# Nanobody variants against SsrA-binding protein

The target is SsrA-binding protein: MSQNPIATNRKARFNYFISDTFEAGIVLSGTEVKSIREGRVNLQDAYVRILGGEVYVVGMHISPYSHTENILRIDPIQSRKLLLHSQEIGKLAGLISKKGFTCLALSVYFKRGVVKLEIGVGKGKKQHDKRQVLKEKTHQREMKQALKKRPK

The starting nanobody, numbered sequentially along its chain: QVQLQESGGGLVQAGGSLRVSCAASGRTSSTLDVAWFRQAPGKEREFLAAMLWDGGTIMGDSVRGRFTISRDYAKNSVDLQLDGLRPEDTAVYYCAAILGTRVEIKIDEFDYWGQGTQVTVSS

Predicted structure:
Amino acid sequence: MSQNPIATNRKARFNYFISDTFEAGIVLSGTEVKSIREGRVNLQDAYVRILGGEVYVVGMHISPYSHTENILRIDPIQSRKLLLHSQEIGKLAGLISKKGFTCLALSVYFKRGVVKLEIGVGKGKKQHDKRQVLKEKTHQREMKQALKKRPK
Amino acid sequence: QVQLQESGGGLVQAGGSLRVSCAASGRTSSTLDVAWFRQAPGKEREFLAAMLWDGGTIMGDSVRGRFTISRDYAKNSVDLQLDGLRPEDTAVYYCAAILGTRVEIKIDEFDYWGQGTQVTVSS
Repeated sequence: MSQNPIATNRKARFNYFISDTFEAGIVLSGTEVKSIREGRVNLQDAYVRILGGEVYVVGMHISPYSHTENILRIDPIQSRKLLLHSQEIGKLAGLISKKGFTCLALSVYFKRGVVKLEIGVGKGKKQHDKRQVLKEKTHQREMKQALKKRPK
Repeated sequence: QVQLQESGGGLVQAGGSLRVSCAASGRTSSTLDVAWFRQAPGKEREFLAAMLWDGGTIMGDSVRGRFTISRDYAKNSVDLQLDGLRPEDTAVYYCAAILGTRVEIKIDEFDYWGQGTQVTVSS
């Protein structure tokens, strides 16, 4: 088990039942690695998206290591590509296709000097959390249905 | 109903820049995940970049560091700045949209597509 992660997502583990976890690599700049080593990272709103077969963490905040990064418009919350084996990507995609499931960033840590991100497939724990997720899904379905009413 | 209209394509010399714009009507772009794709003749459609409804961005590997995606709230548009253009960037550039957030979006699952704007890069 990972010992002493640099940061954890307590909000995710509080609000979701985590059924499956994966260890991912993450594409980072050298300055981002330095920031993470100093604990200048926040996973509270971090989640995972799959787009076109590639896996990304969205909402992971890594504070700039220097003012130079701010001047160069380096975005501290930019999305980062995750590195997973192709079999793991397929398994992840299958798990999150199920109704009510999402994927969250759970912890970030160093393993043999390399930054790793623990991600987890989760489903909401409480009925009020489930209501909020269902409200957003209902809103999305209503919007999709309205948008599909275009003339043929 | 959402309608998407691309603009800003054209002919440019290698090393040049263009800005393509995806204007949405019917919904504010902040309720949409909007993505840019391109397709050259005889090739599969390629993902370039996405602006997620919550402001998150995803950049494709082939264009990371050269292209920049941004949202213009006043114009209700998602724009793609194309810098350092090369002849192999020649393609029809499409924007596409889907409402709300989904964890996985496959290329064929976008609900709305623009007609495309041609970008041609001469050597």

All structures here are computational predictions, and each outcome is calculated from the modelled interface rather than measured.

1. V103D, in CDR3, is predicted to bind more weakly than the starting design, which remains the template (the best design so far). The binder's Val103 makes backbone hydrogen bonds with target Arg49 and Ile50 and rests against target Ile96 and Thr102. The mutant cannot be placed reliably on the target, plausibly because a charged aspartate is costly to bury in this largely nonpolar spot.

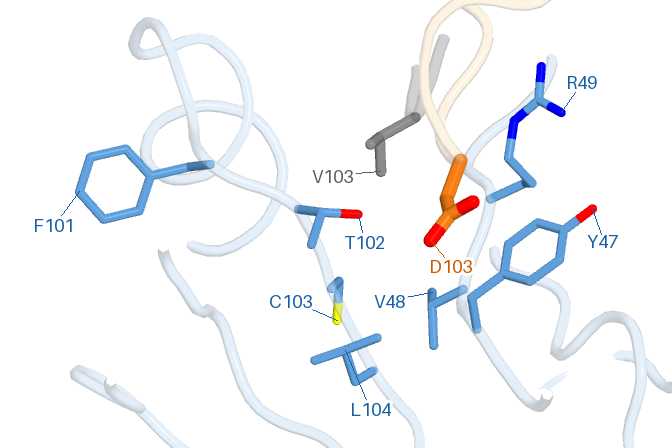
V103D laid onto the template's pose near target Tyr47, Arg49 and Thr102, with the old side chain gray, the new one orange and target residues blue. Here and below, any dashes link polar atoms that lie close in one sampled model; some don't hold up in repeat predictions, and the text doesn't count them.

2. T101S, also in CDR3, leaves predicted binding about the same and is not kept. The threonine has no lasting contact with the target, and serine, smaller by a methyl group, only grazes target Arg49. That methyl appears to contribute little.

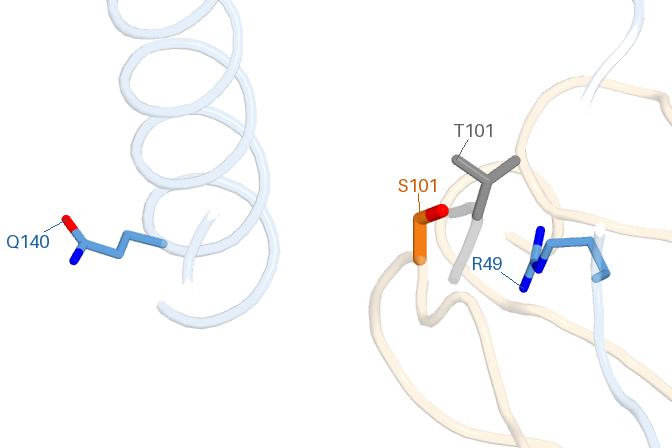
T101S, with target Arg49 and Gln140.

3. R102Q and Y112F, made together in CDR3, are disfavored by the calculation. In the template, Arg102 has a backbone hydrogen bond to target Arg49, while Tyr112 makes no consistent contact. The mutant loses a positive charge and a hydroxyl, and its position on the target is uncertain. Glutamine could in principle keep a backbone bond, so the contacts do not explain the loss.

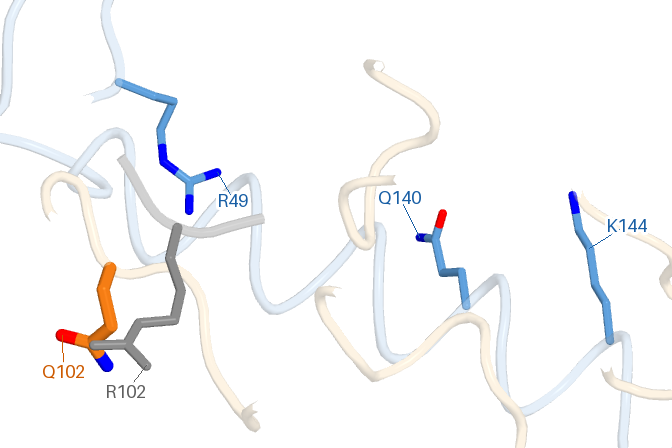
R102Q, with target Arg49, Gln140 and Lys144.

4. Pairing I58M in CDR2 with I98H in CDR3 gives a mutant predicted to bind more weakly. The binder's Ile58 lies against target Tyr56, whereas its Ile98 has no stable partner on the target. No dependable binding arrangement emerges for the mutant. A flexible methionine may fit the tyrosine less well, or histidine may disturb CDR3; the two effects cannot be separated.

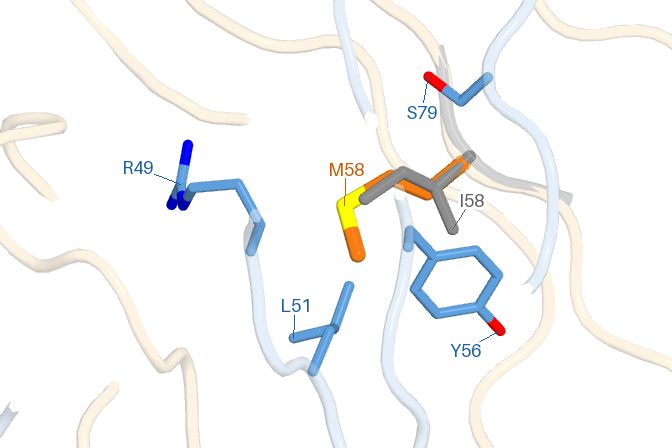
I58M laid onto the template's pose, near target Leu51, Tyr56 and Ser79.

5. The calculation disfavors D33W in CDR1 combined with D111K in CDR3. The binder's Asp33 forms a salt bridge with target Arg49, while its Asp111 makes no regular contact, and the mutant has no trustworthy placement. Losing the salt bridge to a bulky, neutral tryptophan is a likely cause, though the charge reversal at 111 may also matter.

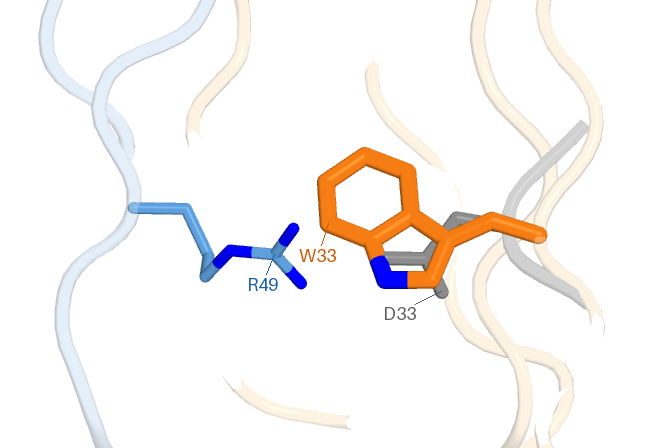
D33W laid onto the template's pose, beside target Arg49.

6. I58V alone is predicted to bind more weakly, so the starting design is still the template. Valine keeps isoleucine's branching and hydrophobic character but is one carbon smaller, and the complex is no longer modelled with confidence. This suggests that the contact with target Tyr56 needs the full reach of isoleucine.

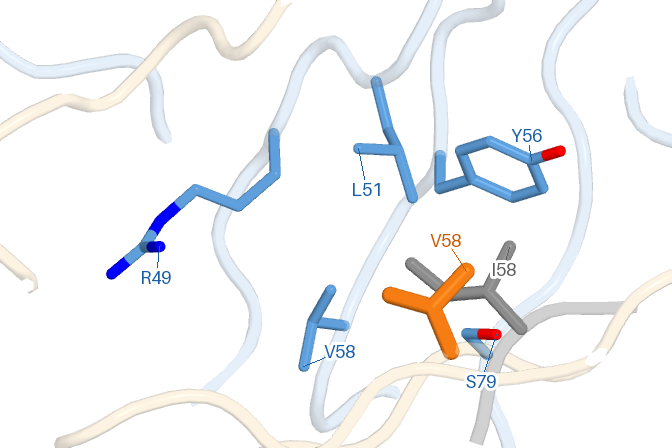
I58V, with target Leu51, Tyr56 and Val58.

7. L52F, in CDR2, is predicted to bind more tightly, and this mutant becomes the template. The leucine touches target Arg49 and Val58; with phenylalanine, the binder shifts and the ring lies against Arg49 alone. Aromatic rings can interact well with arginine's flat, positively charged end, which may outweigh the lost valine contact.

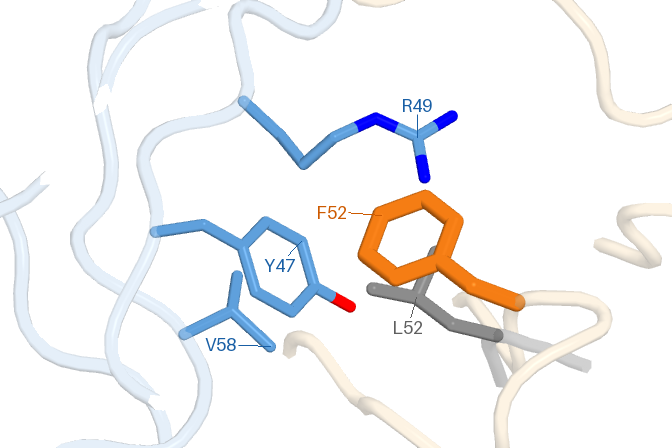
L52F, with target Tyr47, Arg49 and Val58.

8. I105L, in CDR3, is disfavored relative to the new template. Both residues make backbone-to-backbone hydrogen bonds with target Ile50 and Gly52 and sit against target Leu51, so the contacts do not account for the difference. Isoleucine branches closer to the backbone, which may better support the extended shape that pairs with the target's strand.

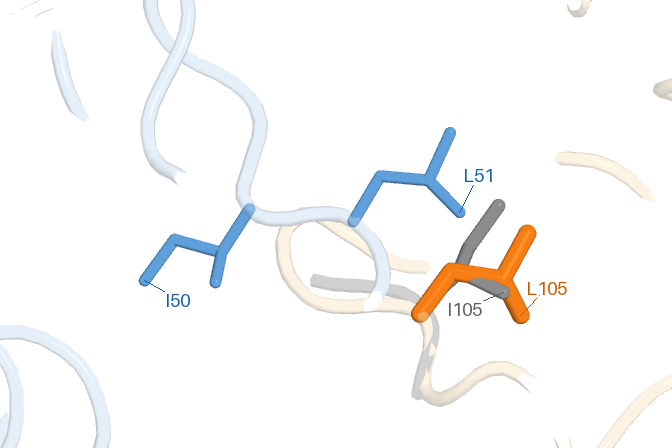
I105L beside target Ile50 and Leu51, with the template laid onto the mutant's pose.

9. With I105F, the binder is predicted to bind far more weakly. Isoleucine's contacts with target Ile50, Leu51 and Gly52 give way to an uncertain complex. The large ring probably crowds a place where the two backbones must come close. Taken with the leucine mutant, this suggests that shape matters here as well as hydrophobicity.

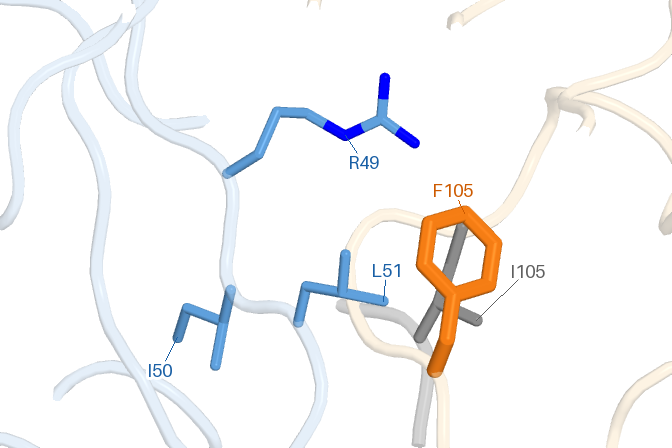
I105F laid onto the template's pose, near target Arg49, Ile50 and Leu51.

10. F110L, in CDR3, makes essentially no difference to the calculation, and the template keeps Phe110. The ring touches target Leu51, a contact that leucine does not maintain. The binder shifts, however, and its Phe52 gains a contact with target Val58, which may offset the loss.

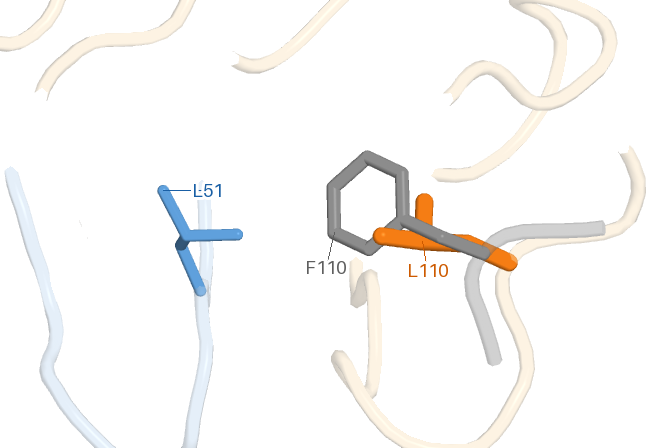
F110L, with target Leu51.

11. I58D is strongly disfavored by the calculation. In the current template, Ile58 nestles against both Leu51 and Tyr56 of the target, while the mutant finds no convincing fit. Aspartate is shorter and charged, so it would probably cover this hydrophobic patch poorly while paying to shed its water.

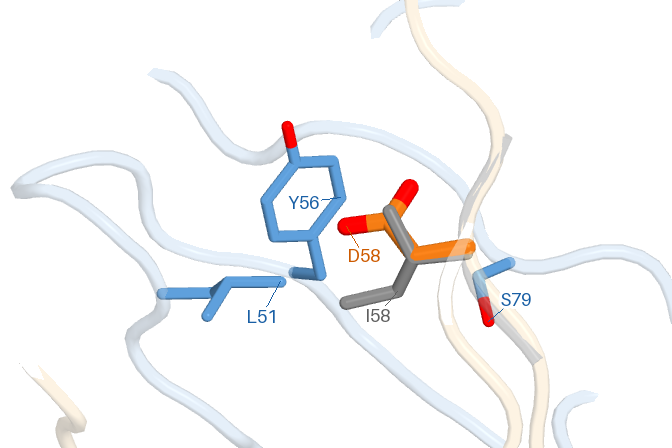
I58D laid onto the template's pose, near target Leu51, Tyr56 and Ser79.

12. The F52V mutant is predicted to bind far more weakly. It removes the ring that lies against target Arg49, and the binder's placement becomes unreliable. Phenylalanine is thus favored over both leucine and valine here, consistent with a need for a broad side chain that reaches the arginine.

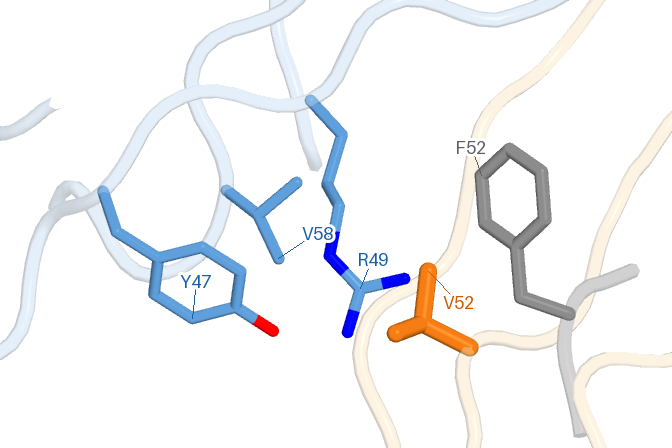
F52V, with target Tyr47, Arg49 and Val58.

13. Together, the CDR2 edits T57H and I58N are heavily disfavored. The template's Thr57 has a backbone hydrogen bond to target Ser79, and its Ile58 covers target Leu51 and Tyr56. The mutant is too uncertain to assign contacts. A polar asparagine on that patch would fit the pattern of other losses at position 58, but the histidine may share the blame.

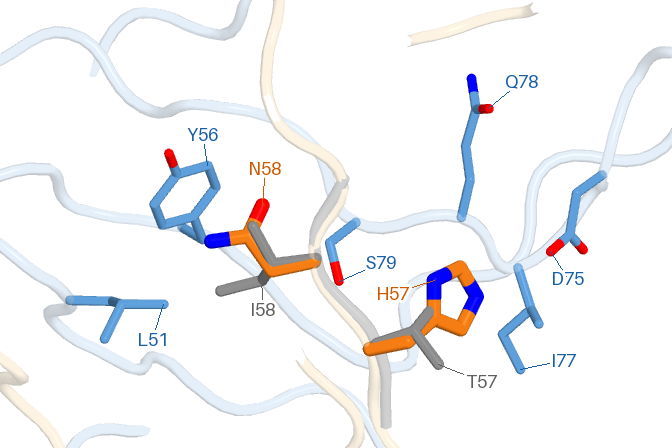
T57H and I58N laid onto the template's pose, near target Leu51, Tyr56, Gln78 and Ser79.

14. T101G is favored by the calculation and joins L52F in the template. Neither threonine nor glycine holds a contact with the target, but the binder shifts and its Val103 loses the backbone hydrogen bond to target Arg49. The contacts therefore do not explain the gain. Since serine changes little here, glycine's unusual backbone freedom may be what lets CDR3 settle better.

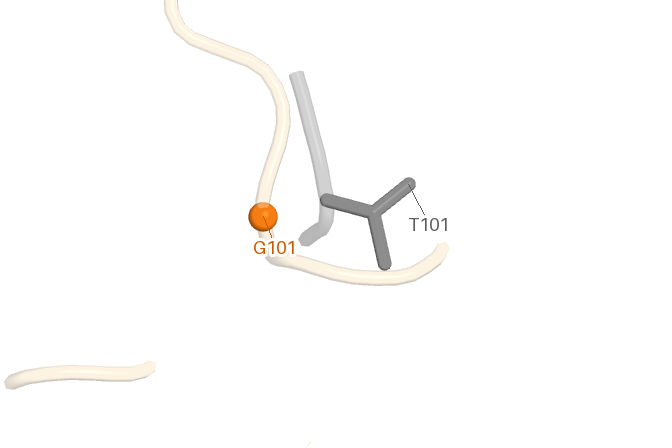
T101G, with no target residue close enough to be drawn.

15. V103L with E104F is predicted to bind more tightly, and both CDR3 edits are kept. Leu103 retains valine's backbone pairing with target Ile50 and its contacts with Ile96 and Thr102, and also reaches target Tyr47, Arg49 and Arg131. Where Glu104 touches only target Ile50, Phe104 adds Ala93 and Ile96 on a target helix. In CDR2, Trp53 and Asp54 now meet target Arg131, and Asp54 gains a backbone-to-backbone hydrogen bond with target Lys135. Fuller burial of nonpolar surface is a likely explanation, although neither edit is tested alone.

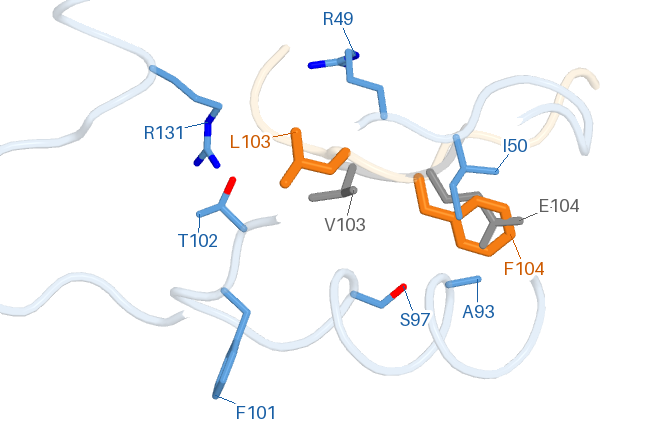
V103L and E104F near target Ile50, Ala93, Thr102 and Arg131, with the previous template laid onto the mutant's pose.

The best design overall carries L52F, T101G, V103L and E104F. Its interface is modelled with confidence, and it is predicted to bind far more tightly than the start.

Its sequence is: QVQLQESGGGLVQAGGSLRVSCAASGRTSSTLDVAWFRQAPGKEREFLAAMFWDGGTIMGDSVRGRFTISRDYAKNSVDLQLDGLRPEDTAVYYCAAILGGRLFIKIDEFDYWGQGTQVTVSS

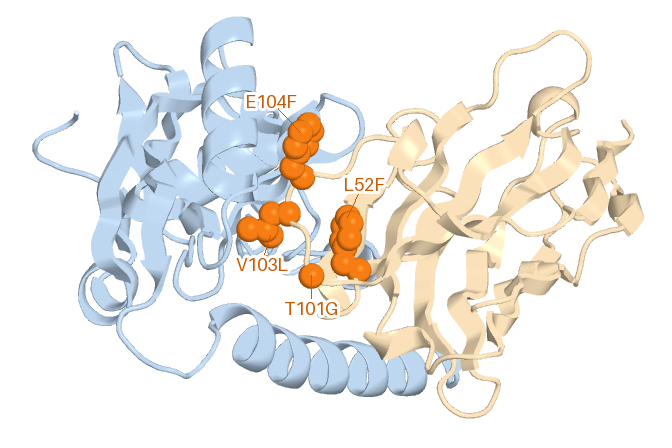
The whole final complex, with the target pale blue, the binder pale orange and the side chains that differ from the start as orange spheres.

Against this target, the predictions favor a CDR3 whose backbone pairs with target Ile50 and Gly52 through binder positions 103 and 105. Hydrophobic side chains suit this stretch: leucine at 103 with phenylalanine at 104, both reaching target Ile96, and isoleucine at 105 against target Leu51. Glycine is preferred at binder position 101, although it makes no lasting contact itself.

Around target Arg49, the favored design places an aromatic ring at binder position 52 and keeps the salt bridge from Asp33. Over target Leu51 and Tyr56, it keeps isoleucine at 58. It also retains polar links from binder Asp54, Thr57 and Asp61 to target Tyr47, Ser79 and Lys81 respectively, though no mutant isolates their worth.

The predictions argue against aspartate at binder positions 58 and 103, against shrinking 52 or 58 to valine, and against leucine or phenylalanine at 105. Position 110 tolerates leucine, but at the central hydrophobic contacts even a conservative edit can weaken predicted binding.